Biochemist: How does a small helical binder grip a surface made largely of loops, where aromatic rings, prolines and glycines lie among a few charges? The target is an RlpA-like double-psi beta-barrel domain-containing protein from Agaricales.

Target: MTTTIFPPSVASTPIDLDKPGPKPIELEPEKRTTHTGRGTWFYPGLGNCGQENTVNDPIIAIPETLYDQNGGSNCGQWIHITDVSTGKVAYGRTADSCPGCGSGDLDMSPEVFQQFTDLSVGEISISWYFLPQGESPPS

Starting binder: DEEEFKEKERLREQTVAVVERIFEVAETKGIELSPENQKEIKKRARLVEHHPYAISIEEYEEILEEMEEILEDLEAQ

Folding the sequences together gives this model.
Amino acid sequence: MTTTIFPPSVASTPIDLDKPGPKPIELEPEKRTTHTGRGTWFYPGLGNCGQENTVNDPIIAIPETLYDQNGGSNCGQWIHITDVSTGKVAYGRTADSCPGCGSGDLDMSPEVFQQFTDLSVGEISISWYFLPQGESPPS
Amino acid sequence: DEEEFKEKERLREQTVAVVERIFEVAETKGIELSPENQKEIKKRARLVEHHPYAISIEEYEEILEEMEEILEDLEAQ
Repeated sequence: MTTTIFPPSVASTPIDLDKPGPKPIELEPEKRTTHTGRGTWFYPGLGNCGQENTVNDPIIAIPETLYDQNGGSNCGQWIHITDVSTGKVAYGRTADSCPGCGSGDLDMSPEVFQQFTDLSVGEISISWYFLPQGESPPS
Repeated sequence: DEEEFKEKERLREQTVAVVERIFEVAETKGIELSPENQKEIKKRARLVEHHPYAISIEEYEEILEEMEEILEDLEAQ
């Protein structure tokens, strides 16, 4: 407990206080690794996560090496993606692996890529990170 | 850039066409491709069909050259 007390009525319950907890007990920050690389797009189909996907699904194929290192545990995990040149942000859900991707690259469904630019551009520079397991993008 | 994207599109179209031609020629001539060759050709085709823009132009050219060599060998038999 770093900070002293608060007001008034607060007497209500000496809730936290005494020990509470908190201090703020500052939870260890979640580790978040920011990746940088190329963003391209691909033709969705039956992905490594076991679902048939379409061009209108907001999905991502992550590098095959990363997919394999994590044993498929990224399936369904959301990704925050920034186009480095414009600052635009989009989100995609991990649904596949990308054998042609290098470290830090993502292959995006057309739905995700088109949030950044036209498909004919082919490739953009991106910065990205996974959201925590089970979290969805903000609405 | 758009020029690189268009070049990858041309290479993809050419590669797919060569793969289709390989199987067509083999069937027409009654030549059975070895299981190993079939597996490798299908692996390359799936890569090019599914993730065509993640690979480099140089990798594309290597894949296309490999497929063209297979087709030339079949046509010569």

Structural biologist: Such a surface offers rings to pack against and exposed backbone for hydrogen bonds. Every structure and binding effect here is computed, not measured.

Biochemist: The first trial makes the binder substitutions F5H and P52F. What do the original residues touch?

Structural biologist: Phe5, in helix 1, rests against target Trp41, Ser120 and Gly122, and loop residue Pro52 against target Tyr43. The variant ranks far lower, with no reliable pose. Losing proline's rigidity may unsettle the loop, but either substitution could be responsible.

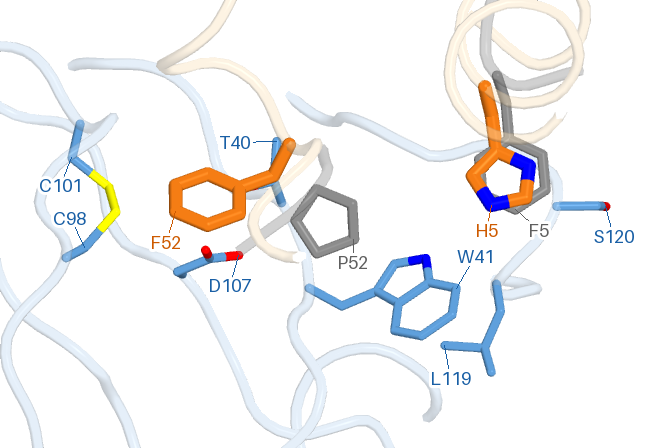
F5H and P52F overlaid on the earlier pose near target Trp41 and Cys98, with old side chains gray, new ones orange and target residues blue. Only one of the repeated predictions is pictured each time, with dashes for its possible hydrogen bonds; some don't hold up in repeat predictions, and the text doesn't count them.

Biochemist: What about F5M with Y53R?

Structural biologist: Besides Phe5, this replaces loop residue Tyr53, which lies against target Thr40 and Trp41 and hydrogen-bonds to Tyr43. Predicted binding is far weaker, and the placement is uncertain. Removing both rings beside target Trp41 is a plausible cause.

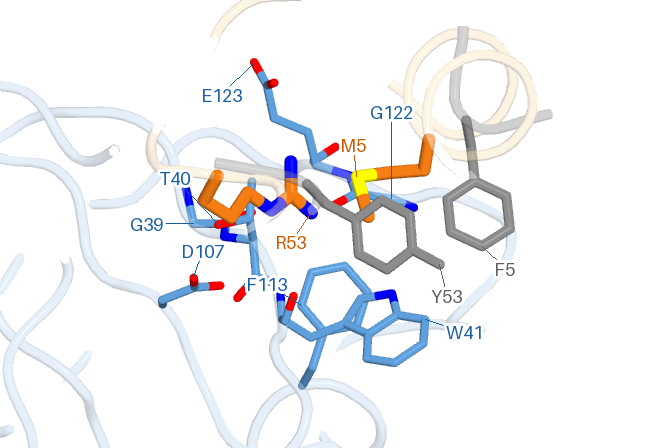
Y53R and F5M overlaid on the earlier pose, near target Thr40 and Trp41.

Biochemist: And E2L with R12A?

Structural biologist: In helix 1, Glu2 grazes target Ser120, while Arg12 lies against target Tyr43. The pair ranks lower and yields no dependable complex. Alanine may be too short to cover that ring.

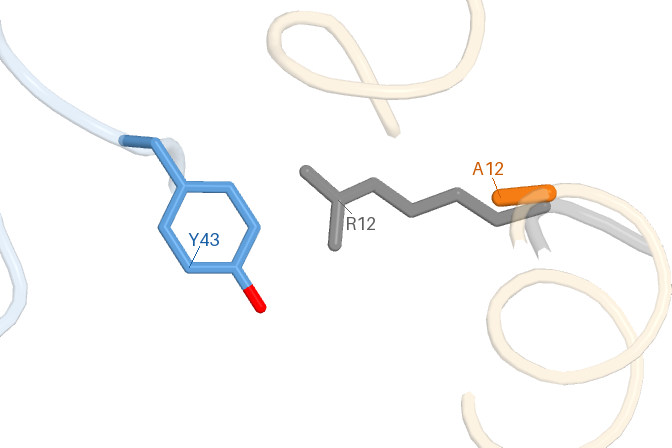
R12A overlaid on the earlier pose, beside target Tyr43.

Biochemist: How do L47Y and A54K fare?

Structural biologist: Leu47, in helix 2, brushes target Pro99 and Gly100. Loop residue Ala54 sits against target Gly100, its backbone hydrogen-bonding to Arg38. The calculation strongly disfavors the variant and cannot place it reliably. Lysine might crowd this spot or repel target Arg38.

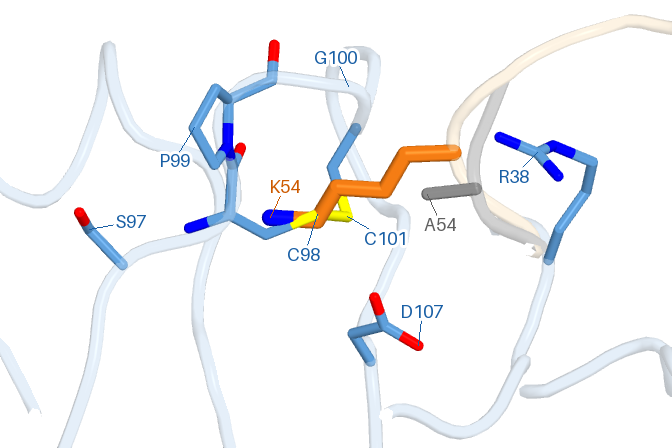
A54K overlaid on the earlier pose, near target Arg38 and Gly100.

Biochemist: What happens with E2M and F5Q?

Structural biologist: These alter the light contact with target Ser120 and the packing around target Trp41. The result is a far poorer predicted binder with no clear pose, so contacts cannot tell us why.

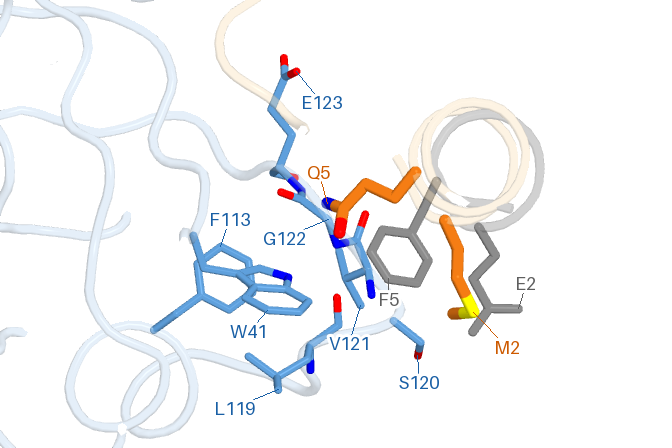
F5Q and E2M overlaid on the earlier pose, near target Trp41 and Ser120.

Biochemist: And D1S with H50M?

Structural biologist: Asp1, at the binder's tip, skims target Val121. His50, in helix 2, bonds to the backbone of target Tyr43 through both its backbone and its side chain. This design ranks higher and becomes the incumbent, carrying both substitutions forward. Ser1 still skims target Val121, and Met50 keeps only the backbone bond. The histidine's extra bond looks dispensable, though these contacts do not explain the gain.

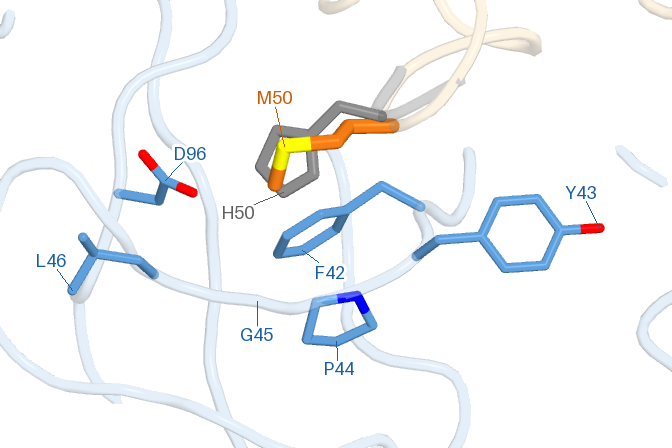
H50M beside target Tyr43, Pro44 and Gly45.

Biochemist: What do E49T and Y53H do to that incumbent?

Structural biologist: Glu49, in helix 2, just reaches target Tyr43, while Tyr53 hydrogen-bonds to that residue and packs against it, Thr40 and Trp41. Predicted binding is essentially unchanged, so the incumbent stays. Thr49 remains peripheral. His53 loses the target Tyr43 contacts, keeps Thr40 and Trp41, and bonds through its backbone to Arg38. A flat ring may matter more here than a hydroxyl.

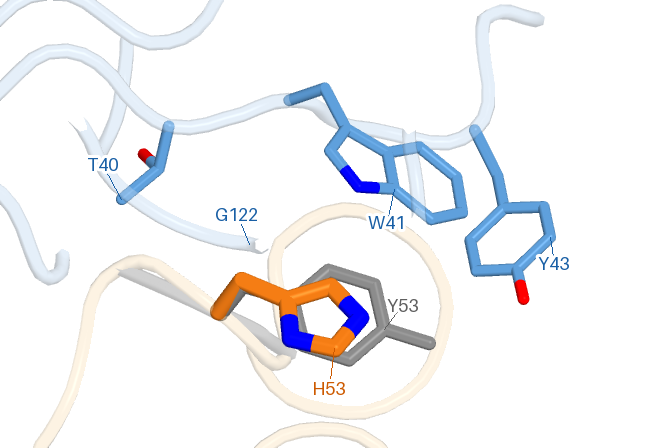
Y53H among target Thr40, Trp41 and Tyr43.

Biochemist: Suppose F5R, R46Y and Y53L come together.

Structural biologist: Phe5 and Tyr53 both meet target Trp41, and Arg46, in helix 2, hydrogen-bonds to the backbone of target Leu46. The combination ranks far lower, without a trustworthy pose. Lost aromatic packing or the lost arginine bond could contribute.

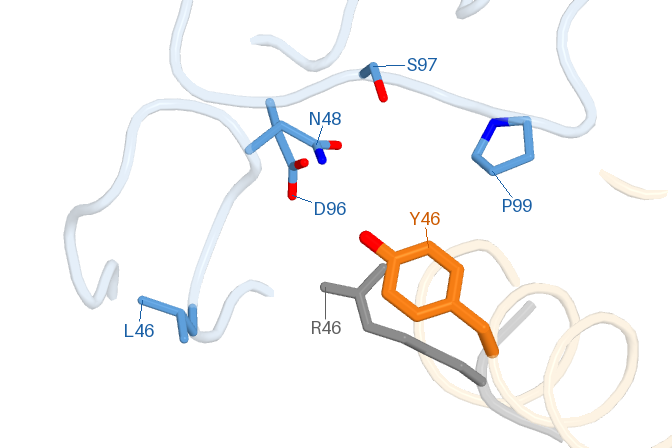
R46Y overlaid on the earlier pose, near target Leu46 and Asp96.

Biochemist: What about E2D with H51L?

Structural biologist: Glu2 only grazes target Ser120, but loop residue His51 nestles against target Phe42, Cys98 and Pro99 and hydrogen-bonds to Asp107. Predicted binding is much weaker, and no convincing complex emerges. I suspect the leucine, whose side chain cannot bond to that carboxylate, although the trial does not isolate it.

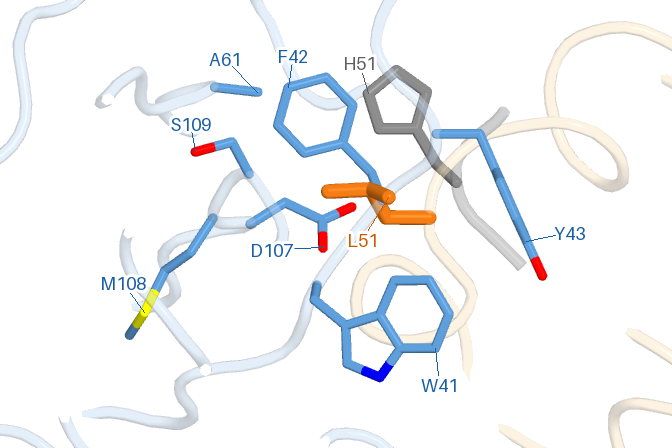
H51L overlaid on the earlier pose, near target Phe42 and Asp107.

Biochemist: And E2K, R12K and Y53E?

Structural biologist: Glu2 lies by target Ser120, Arg12 against target Tyr43, and Tyr53 across target Thr40, Trp41 and Tyr43. This set is heavily disfavored by the calculation, and its pose is unresolved. Glutamate is probably a poor replacement for a ring on that aromatic patch.

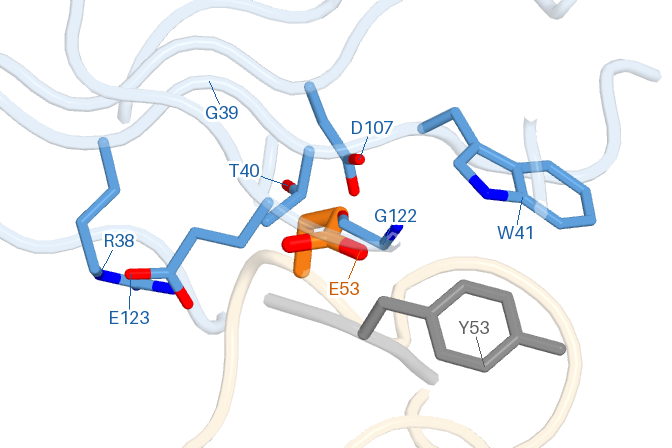
Y53E overlaid on the earlier pose, near target Thr40 and Trp41.

Biochemist: How about L47W, M50Q and A54L?

Structural biologist: Leu47 now leans on target Pro99, Met50 pairs backbones with target Tyr43, and Ala54 meets target Arg38 and Gly100. The variant is a much poorer predicted binder. Its contacts are uncertain, but added bulk at binder positions 47 and 54 could hold the surfaces apart.

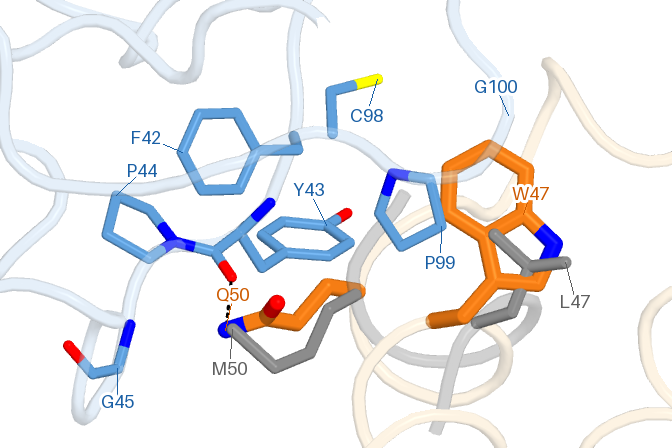
M50Q and L47W near target Tyr43 and Pro99.

Biochemist: What follows from F5D with M50G?

Structural biologist: Phe5 covers target Trp41 and Ser120, and Met50 supplies that backbone bond. The pair ranks far below the incumbent, with no settled placement. Glycine could still make the bond but may loosen helix 2, while aspartate may suit the tryptophan's surroundings poorly.

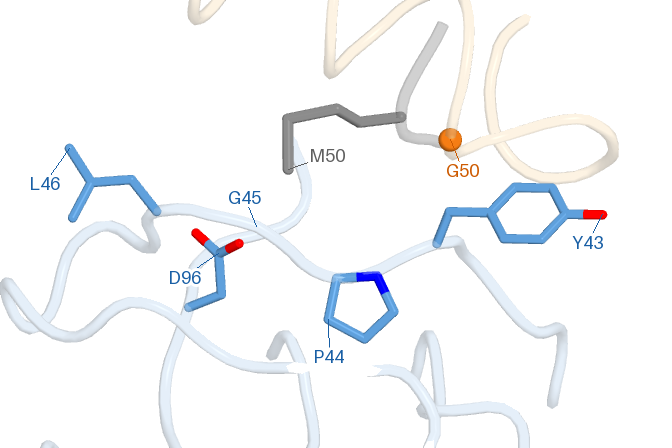
M50G beside target Tyr43, Pro44 and Gly45.

Biochemist: And E9D, R12M and A54D?

Structural biologist: Glu9, in helix 1, brushes target Tyr43, which Arg12 contacts more fully, and Ala54 sits on target Gly100. Predicted binding is far weaker, again without a reliable structure. Variants with either charge at binder position 54 fare badly, which suggests a size limit.

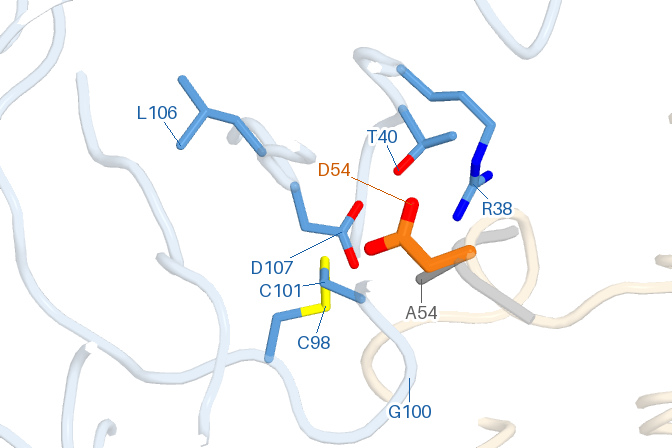
A54D overlaid on the earlier pose, near target Arg38 and Gly100.

Biochemist: What about E2K with L47M?

Structural biologist: Glu2 grazes target Ser120, and Leu47 rests on target Pro99. The calculation favors this pair, and both substitutions enter the incumbent. Lys2 lightly touches target Ser120 and Val121, Met47 stays on target Pro99, and binder Ile55 eases off target Gly100. Flexible methionine may fit the proline better, or lysine may suit the acidic target, but the contacts settle neither idea.

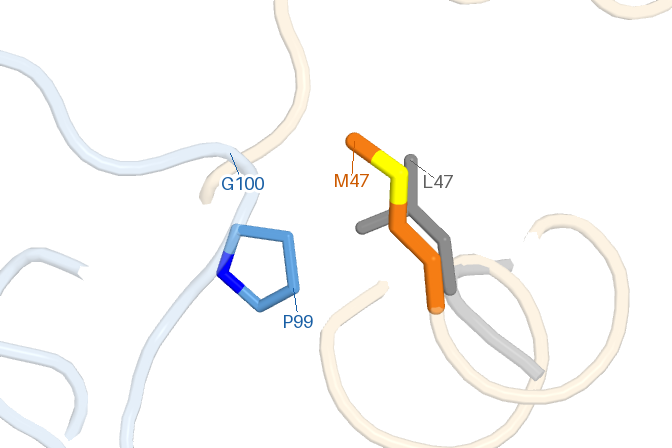
L47M beside target Pro99 and Gly100.

Biochemist: And F5N, K43R and I55A?

Structural biologist: Phe5 lies against target Trp41, Ser120 and Gly122. Lys43, in helix 2, has no consistent partner, and loop residue Ile55 just reaches target Gly100. This is a better predicted binder, and all three substitutions are kept. Asn5 merely skims target Gly122, Arg43 brushes target Glu64, and Ala55 settles onto target Gly100. The backbone of binder Tyr53 gains a bond to target Arg38, and binder Glu4 no longer sits near the like-charged target Glu123. A smaller residue 55 may let the loop seat more closely, though the credit cannot be divided. Phe5's ring is evidently dispensable in this setting.

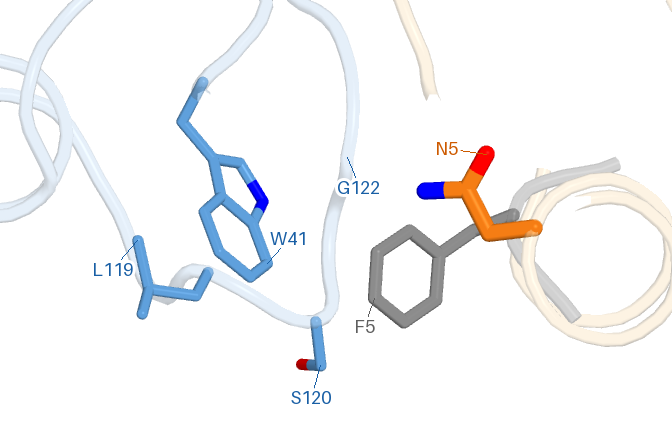
F5N near target Trp41, Ser120 and Gly122.

Biochemist: What do R43N, A54M and A55V do?

Structural biologist: Arg43 brushes target Glu64, and both alanines lie on target Gly100, with Ala54 also meeting target Cys101 and Arg38. The variant ranks far lower and has no credible pose, so the incumbent stands. Larger side chains probably obstruct the loop's close approach.

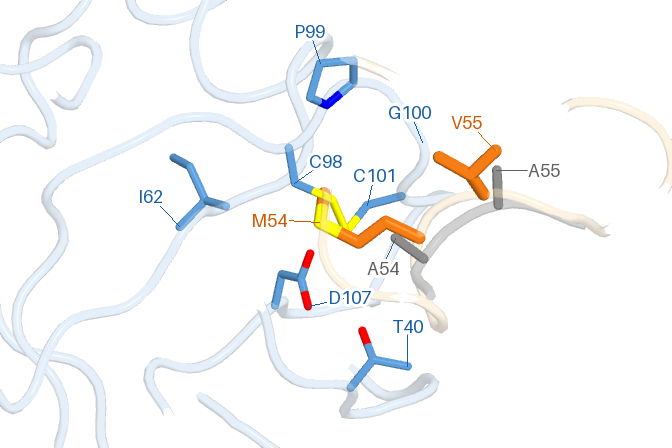
A54M and A55V overlaid on the earlier pose, near target Gly100 and Cys101.

Biochemist: Which design is best overall?

Structural biologist: The one carrying D1S, E2K, F5N, K43R, L47M, H50M and I55A. It ranks far higher than the start, and its interface is confidently predicted.

Final binder: SKEENKEKERLREQTVAVVERIFEVAETKGIELSPENQKEIKRRARMVEMHPYAASIEEYEEILEEMEEILEDLEAQ

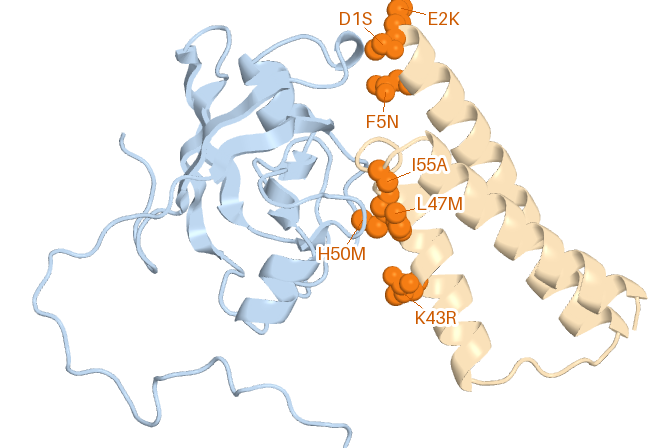
The final complex, with the target pale blue, the binder pale orange and side chains that differ from the start as orange spheres.

Biochemist: So what does this target want from a binder?

Structural biologist: The predictions favor a close fit along binder residues 50 to 55. Met50 pairs backbones with target Tyr43 and covers Pro44 and Gly45. His51 combines packing on target Phe42 and Pro99 with hydrogen bonds to Asp107 and the Ser97 backbone. Position 53 appears to need a ring, tyrosine or histidine, against target Trp41. Alanines at 54 and 55 fit against target Gly100, while the backbone at 53 and 54 bonds to target Arg38. In support, binder Pro52 and Arg12 lie on target Tyr43, Met47 rests on target Pro99, and Arg46 forms a salt bridge with target Asp96.

Biochemist: And what should a designer avoid?

Structural biologist: The calculation disfavors variants that enlarge binder Ala54, remove the ring at 53, or replace Arg12, Arg46, His51 or Pro52. Those substitutions always come with others, so each warning is an inference. Overall, the predictions favor rings against the target's aromatic patch, a polar partner for its Asp107, and small side chains where its glycine loop comes close.